Researcher: The target is a response regulator receiver protein from Candidatus Halobonum tyrrellensis, and the binder is a nanobody.

Target: MLIVDDDPGVRDLHAAFLDPDYRVVTADTGDRALDLFDATVDVVLLDRQLGRSTGREVLDRIRDRGFDCRVAMVSALPFDADVADAPIDDYLTKPVSREQLAGTVDRLLARDGRGRRRTGRSDPSAR

Starting nanobody: DVQLVESGGGLVQPGGSLRLSCAASESLSGLGIMAWYRQGPGEQRELVAVITSFGQTAYADSVKGRFTISRDNAKNMVYLLMSNLRPEDTAVYYCNRRYRDPWGQGTQVTVSS

Predicted complex (target, then binder):
Amino acid sequence: MLIVDDDPGVRDLHAAFLDPDYRVVTADTGDRALDLFDATVDVVLLDRQLGRSTGREVLDRIRDRGFDCRVAMVSALPFDADVADAPIDDYLTKPVSREQLAGTVDRLLARDGRGRRRTGRSDPSAR
Amino acid sequence: DVQLVESGGGLVQPGGSLRLSCAASESLSGLGIMAWYRQGPGEQRELVAVITSFGQTAYADSVKGRFTISRDNAKNMVYLLMSNLRPEDTAVYYCNRRYRDPWGQGTQVTVSS
């Protein structure tokens, strides 16, 4: 899974919440996120504001490439009409607890019941 | 895979109220964002209201202040409380997960004097 957030403290904290149970890759910019992204990424945790770019721009680029991965936005900005039509699977407002973040990821991975959307990358020890 | 069944529509006078219900075939807590859409005669389907897993909501400008979306994850239900209904709210209303699920049959709301 991929975490995209330009705040290093938030990025490290969220990765620590998930790292024992998931293979986590992090990016600090939209451009770096798109460079790291491929078909093996099943969940993206995406900050709405990314300095030089926006999470919405990253999301649009992922979808334009034909990827159907699960996306949750994680942002200090409240959920509003500007993102209500975005092709995201959930939205979390910072600060986010370990339980909220891990629970969201678990739900997004568990509900990927279609074979094409389930990548089979659930065992980090077996690379 | 997930079936969503809409109900609670009907004929109502202008200024009236209705509560629409959406029953999910699977655990609603696992479905994430849920939304109500509507499609009037000869129109494109439009987003009406959205609710996240954590209860955050957003509304189309045309219904803001009149409609309230809510969810009950324990009962696997999503609701749309519609107040101060107007003739332009006449439509078939659909519950859906942001186009990830097949559209249901919807529920007809008709606002007419």
């Amino acid at each position: 899974m991929l975490i995209v957030d330009d705040d290093p403290g938030v990025r490290d904290l969220h990765a620590a919440f998930l790292d024992p149970d998931y293979r986590v890759v992090t990016a600090d910019t939209g451009d770096r996120a798109l460079d790291l992204f491929d078909a093996t990424v099943d969940v993206v945790l995406l900050d709405r504001q990314l300095g030089r770019s926006t999470g919405r721009e990253v999301l649009d680029r992922i979808r334009d490439r034909g990827f159907d991965c699960r996306v949750a936005m994680v942002s200090a900005l409240p959920f509003d009409a500007d993102v209500a039509d975005a092709p995201i699977d959930d939205y979390l407002t910072k600060p986010v607890s370990r339980e909220q973040l891990a629970g969201t990821v678990d739900r997004l991975l568990a509900r990927d019941g279609r074979g094409r959307r389930r990548t089979g990358r659930s065992d980090p020890s077996a690379r | 895979d997930v079936q969503l069944v809409e109900s609670g529509g009907g004929l109502v006078q202008p200024g009236g109220s209705l509560r629409l219900s959406c029953a999910a075939s699977e655990s609603l807590s696992g479905l994430g964002i849920m939304a109500w859409y509507r499609q009037g005669p000869g129109e494109q389907r439009e987003l009406v209201a959205v609710i996240t897993s954590f209860g955050q909501t957003a509304y189309a400008d045309s219904v803001k202040g009149r409609f309230t979306i809510s969810r009950d994850n324990a009962k696997n239900m999503v609701y749309l409380l519609m107040s101060n209904l107007r003739p332009e709210d006449t439509a078939v209303y659909y519950c859906n997960r942001r186009y990830r699920d097949p559209w249901g049959q919807g529920t007809q709301v008709t606002v007419s004097s």

How does it sit?

Modeller: All structures and binding effects here are computed, not measured. Numbering runs sequentially along each chain, without an antibody scheme. CDR1 meets the target's Arg107, Arg111 and Asp89. CDR2 covers its Phe79 and the strand from Asp90 to Thr93, while CDR3 reaches Asp68 and Asp89. Each mutant is built on the reference, the best design so far, initially this one.

Researcher: The binder's Gln56 lies against target Phe79 and hydrogen-bonds to Thr93 and the Tyr91 backbone. What does Q56T do to complex formation?

Modeller: It is predicted to be disfavoured, and no reliable pose emerges. Threonine is probably too short to reach those strand partners.

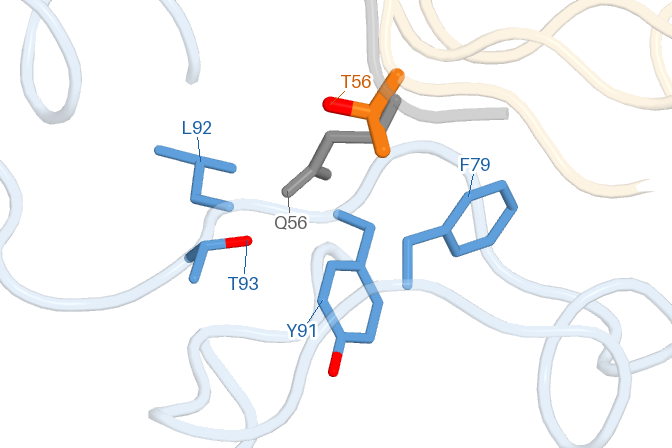
Q56T near target Phe79, Tyr91 and Thr93, with the old side chain gray, the new orange and target residues blue. Each close-up shows one of several predicted models, with close polar atoms joined by dashes; the text goes by what most predictions agree on, which may be fewer bonds.

Researcher: Next come L31M, R98I and R100H. Leu31 contacts target Arg111, Arg98 grazes Ile88, and Arg100 forms salt bridges with Asp68 and Asp89. Is binding impaired?

Modeller: Yes, in the prediction, and placement becomes uncertain. Losing the salt bridges is a plausible cause, but no mutation is isolated.

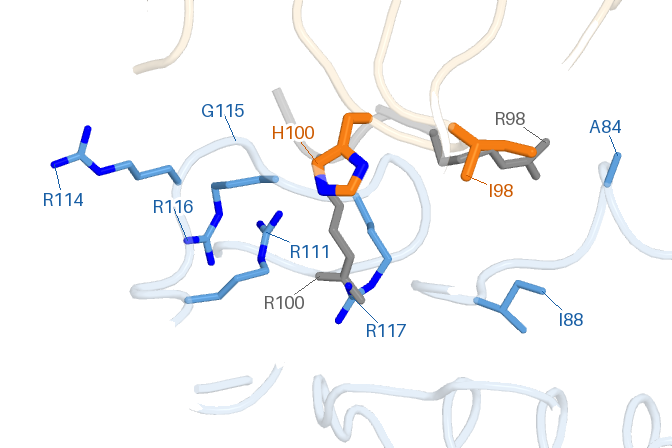
R100H and R98I, with target Ala84, Ile88 and Arg111.

Researcher: R98A alone removes the arginine grazing target Ile88. Is this mutant worse than the reference?

Modeller: No, it is predicted to bind better and becomes the reference. Alanine grazes Ile88 too, so contacts don't explain the gain. Shedding a long, charged side chain with no partner may help.

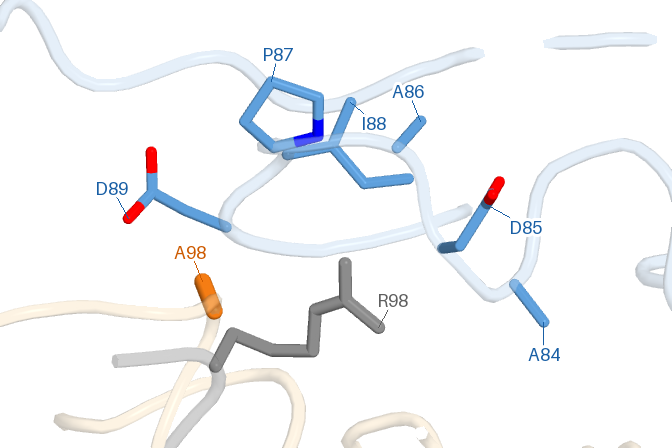
R98A near target Asp85, Ile88 and Asp89.

Researcher: Consider G30S, I33P and A98N. Gly30 skims target Arg107 and Arg111, and Ala98 skims Ile88. Ile33 touches Phe79 and Ile88 to Asp90, pairing backbones with Asp89. Might this bind more poorly?

Modeller: Yes, much poorer binding is expected, with no dependable pose. Proline lacks a backbone NH and could disrupt that pairing, though the other mutations may contribute.

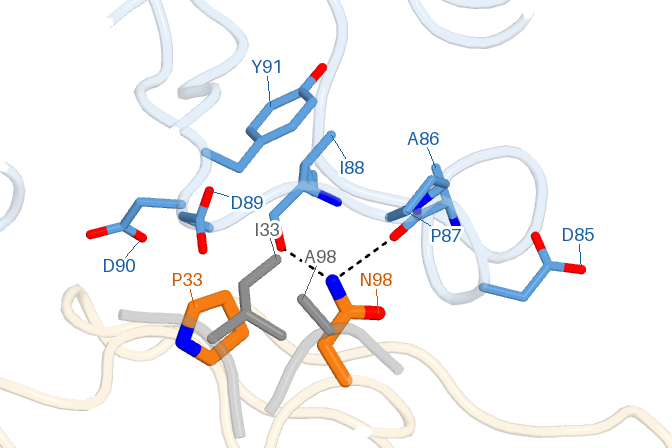
I33P and A98N near target Ile88, Asp89 and Asp90.

Researcher: The binder's Thr52 rests on target Phe79. Would T52R mature affinity?

Modeller: No, predicted affinity erodes sharply, and the binder finds no settled position. A long, charged arginine probably cannot fit against that ring.

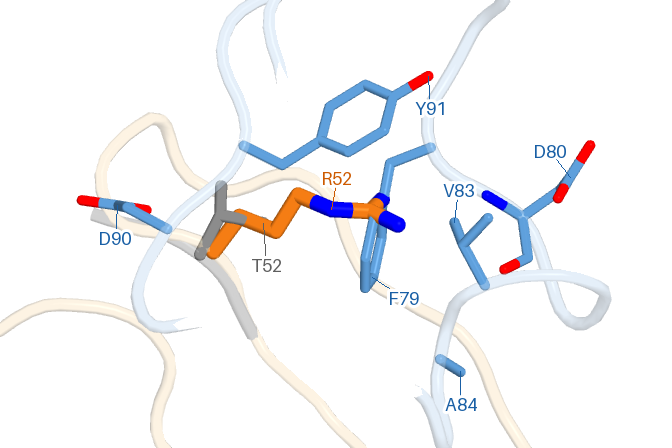
T52R laid onto the earlier design's pose, near target Phe79, Asp80 and Tyr91.

Researcher: The binder's Tyr99 leans on target Asp85. Predict the outcome of Y99R.

Modeller: Complex formation is predicted to be favoured, so this is the new reference. Arg99 forms a salt bridge with Asp85, the likely source of the gain. Arg100 also adds a hydrogen bond to the target's Asp68 backbone, while Ile33 loses contact with Asp90.

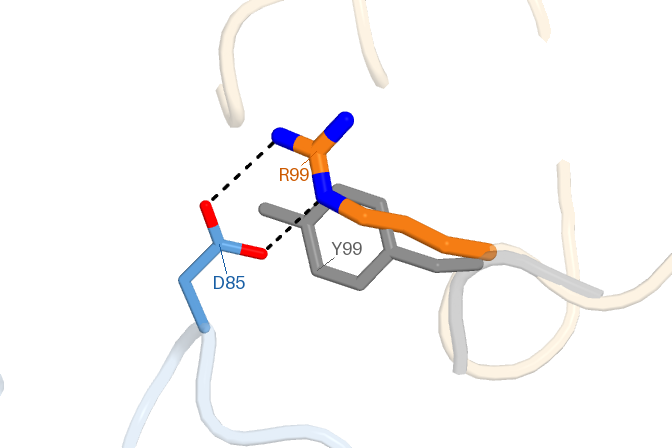
Y99R beside target Asp85.

Researcher: Now S27A, G30Y and G32K. Ser27 has no steady contact, Gly30 skims target Arg107 and Arg111, and Gly32 skims Asp89 and Asp90. Is binding impaired?

Modeller: Yes, severely by prediction, and no convincing complex forms. Replacing both glycines with large residues may crowd or reshape CDR1.

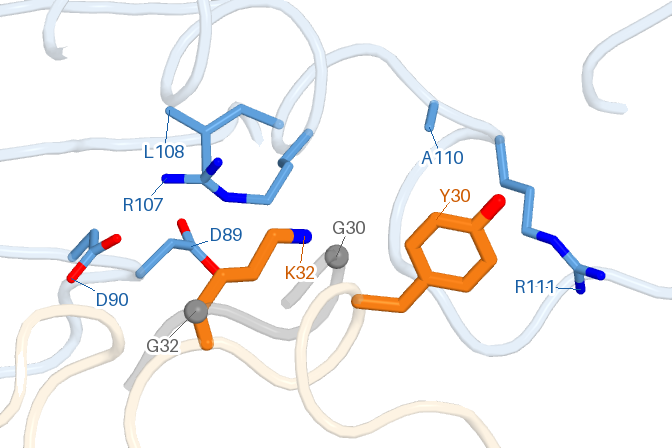
G32K and G30Y near target Asp89, Asp90, Arg107 and Arg111.

Researcher: Take G30S, F54L and R99P. Gly30 is beside those target arginines, Phe54 touches Leu92 and Gln100, and Arg99 pairs with Asp85. Is this worse than the reference?

Modeller: Yes, it is predicted to be far worse. Ser30 only brushes target Arg107, Leu54 keeps just Leu92, and Pro99 loses the salt bridge. Ser53 gains a hydrogen bond to Arg107, but Gln56 and Arg100 lose theirs to the target backbone. The damage may well be shared.

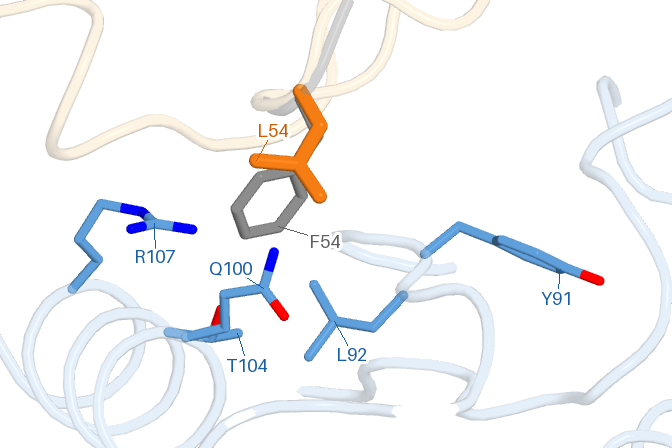
F54L near target Leu92 and Gln100.

Researcher: Might G30S alone, at the glycine skimming target Arg107 and Arg111, bind more poorly?

Modeller: No, binding should be similar, and the reference stays. Ser30 hydrogen-bonds to Arg111 through its backbone, for no evident gain. This points to the other mutations as the trouble in the earlier serine combinations.

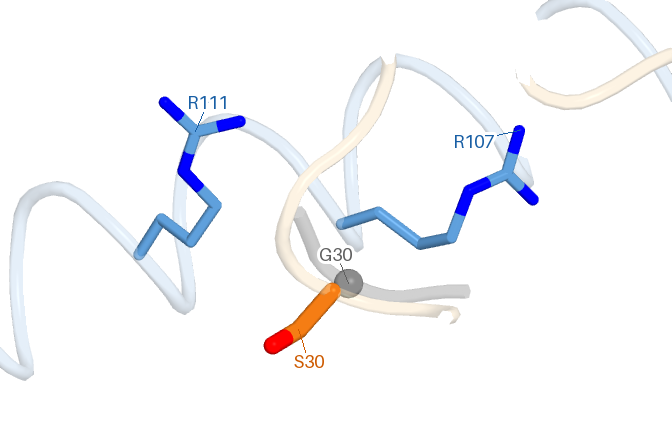
G30S beside target Arg107 and Arg111.

Researcher: The binder's Ser53 holds target Asp90 through both backbone and side-chain hydrogen bonds. Would S53Q mature affinity?

Modeller: No, modelled affinity erodes. Gln53 keeps only the side-chain bond, and Gln56 loses its bonds to target Tyr91 and Thr93, although Ile33 regains Asp90. The longer residue seems to shift CDR2 off the strand.

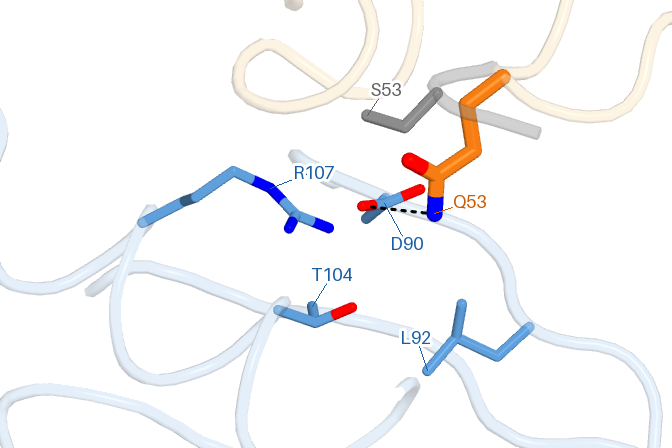
S53Q near target Asp90, Leu92 and Arg107.

Researcher: Predict the outcome of I33S, F54R and R99Q. Ile33 contacts target Phe79, Ile88 and Asp89, Phe54 contacts Leu92 and Gln100, and Arg99 pairs with Asp85.

Modeller: Complex formation is predicted to be strongly disfavoured, with no trustworthy pose. Removing hydrophobic packing and a salt bridge together is probably too much.

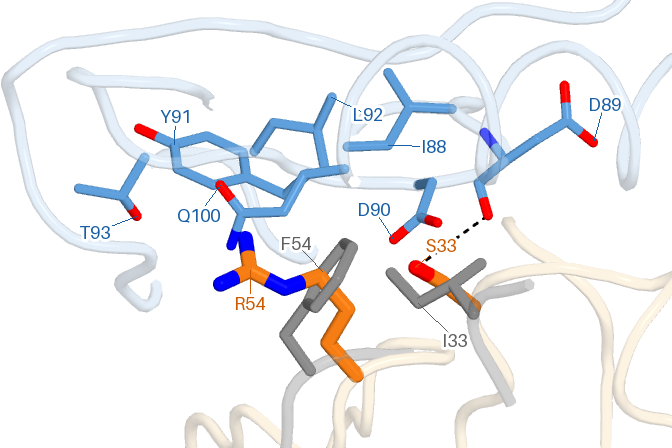
I33S and F54R near target Ile88, Asp89, Leu92 and Gln100.

Researcher: Next are S29W, V50Y and R97Q. Ser29's backbone bonds to target Arg107, Val50 touches Phe79 and Ala84, and Arg97 sits near the like-charged Arg70. Is binding impaired?

Modeller: Yes, heavily in the model. Trp29 adds packing against target Arg107, Tyr50 adds a hydrogen bond to the Ala84 backbone, and Gln97 removes the repulsion. Yet Gln56 and Arg100 lose backbone bonds to Tyr91 and Asp68. The added bulk may displace the binder.

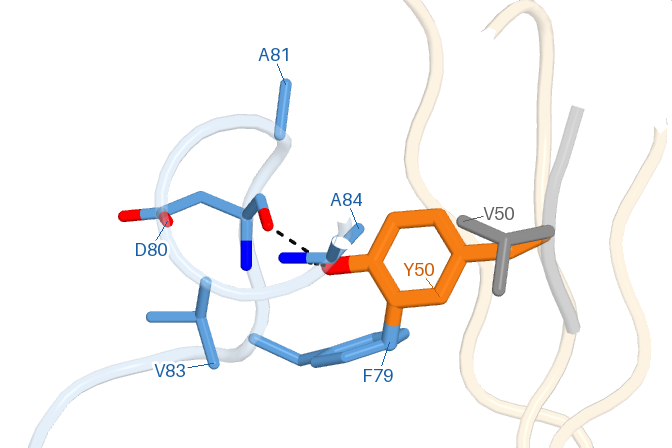
V50Y near target Phe79 and Ala84.

Researcher: Now G30S, I33L and A58E. Gly30 skims target Arg107 and Arg111, Ile33 contacts Phe79, Ile88 and Asp89, and Ala58 touches Phe79. Is this worse than the reference?

Modeller: No, it is predicted to be better, and all three mutations carry forward. Ser30 nestles against both arginines, and Leu33 keeps Phe79, Ile88 and the Asp89 backbone pairing. Glu58 spreads across target Phe79, Asp80, Ala81 and Ala84. Since G30S alone makes little difference, the gain probably involves I33L or A58E, which cannot be separated.

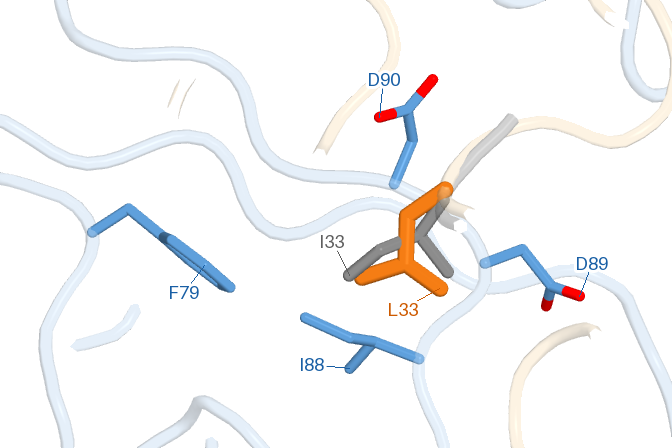
I33L near target Phe79, Ile88 and Asp89.

Researcher: R99K replaces the arginine paired with target Asp85. Might it bind more poorly?

Modeller: Yes, poorer binding is expected. Lysine keeps the salt bridge and even bonds to the Asp85 backbone, so contacts don't explain the loss. Arginine's broad guanidinium group may suit the carboxylate better.

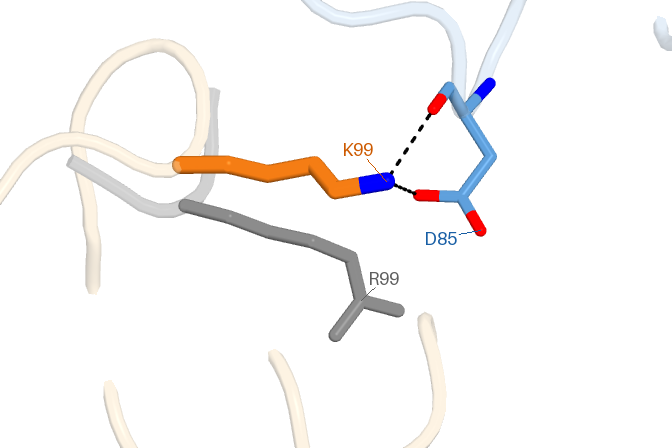
R99K beside target Asp85.

Researcher: Consider S29E, L33N and S53L. Ser29 bonds to target Arg107, Leu33 contacts Phe79, Ile88 and Asp89, and Ser53 holds Asp90. Would these mature affinity?

Modeller: No, computed affinity falls steeply. Glu29 loses its hydrogen bond, and Asn33 keeps the backbone pairing but leaves target Phe79 and Ile88. Leu53 abandons Asp90 for Arg107, and Gln56 lets go of Thr93. Polar and hydrophobic groups both seem misplaced.

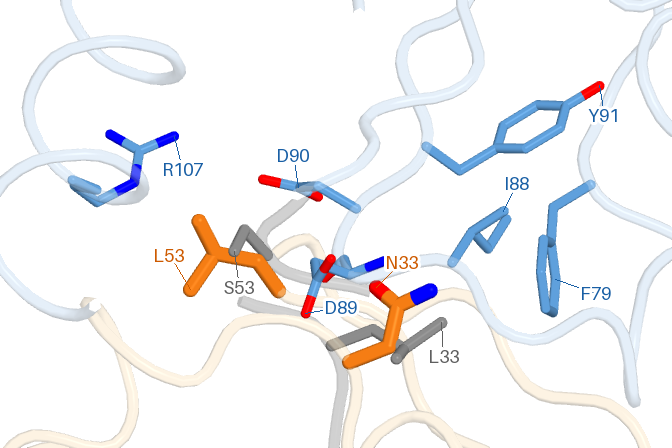
L33N and S53L near target Phe79, Ile88, Asp90 and Arg107.

Researcher: Predict the outcome of G32H, T57P and R99S. Gly32 skims target Asp89 and Asp90, Thr57 grazes Phe79, and Arg99 pairs with Asp85.

Modeller: Complex formation is predicted to be greatly disfavoured, and the pose is unresolved. Crowding in CDR1, a proline in CDR2 and the missing charge could each contribute.

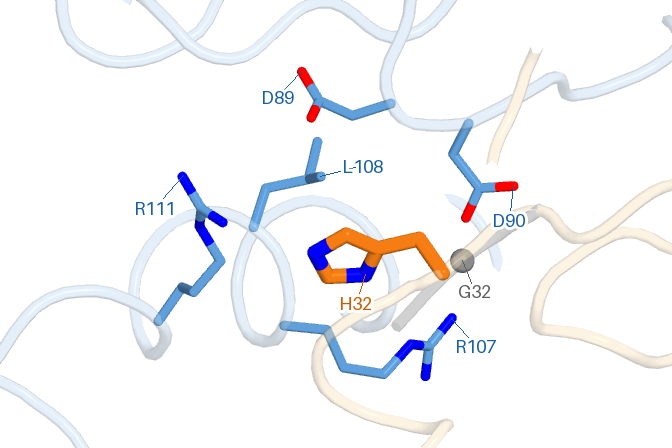
G32H near target Asp89, Asp90 and Arg107.

Researcher: G32D changes just that glycine beside target Asp89 and Asp90. Is binding impaired?

Modeller: Yes, it is predicted to weaken. Asp32 gains a salt bridge with target Arg107 but sits close to the like-charged Asp90, and Ser30 loses contact with Arg111. Repulsion or crowding probably outweighs the new pairing.

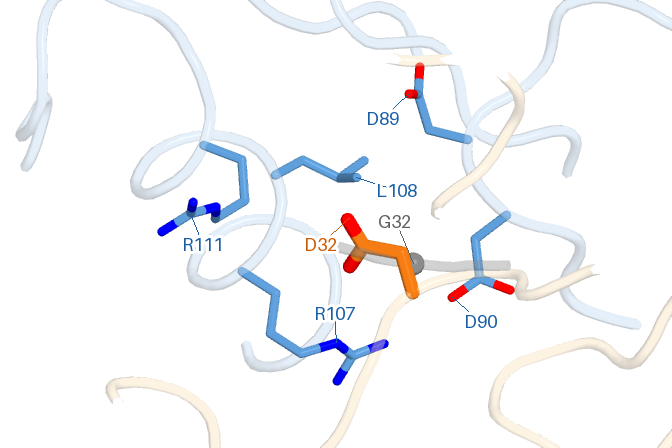
G32D near target Asp90, Arg107 and Arg111.

Researcher: Which design is best overall, and what does this target want?

Modeller: The best carries G30S, I33L, A58E, R98A and Y99R. It is predicted to bind far better than the start, with a confidently modelled interface.

Final nanobody: DVQLVESGGGLVQPGGSLRLSCAASESLSSLGLMAWYRQGPGEQRELVAVITSFGQTEYADSVKGRFTISRDNAKNMVYLLMSNLRPEDTAVYYCNRARRDPWGQGTQVTVSS

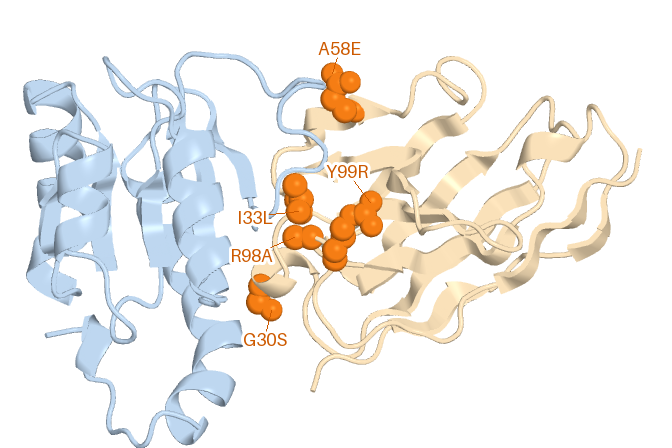
The final complex, with the target pale blue, the binder pale orange and side chains that differ from the start as orange spheres.

Modeller: The predictions favour a hydrophobic residue at binder position 33, against target Phe79 and Ile88, with its backbone free to pair with Asp89. Compact Val50 and Thr52 also cover Phe79, with Glu58 alongside. Along the target's strand, they favour small, polar Ser53 at Asp90 and the longer Gln56 reaching Tyr91 and Thr93. Phe54 covers Leu92, though it is never changed alone.

In CDR3, they favour alanine over arginine at 98, and arginine over lysine or tyrosine at 99, facing target Asp85. Arg100 stays paired with Asp89. In CDR1, glycine or serine suits position 30, and glycine is safest at 32. They argue against bulk at 52 and 53, acid at 32 and, less certainly, prolines at the interface. New contacts tend not to pay when existing hydrogen bonds to the target's strand are lost.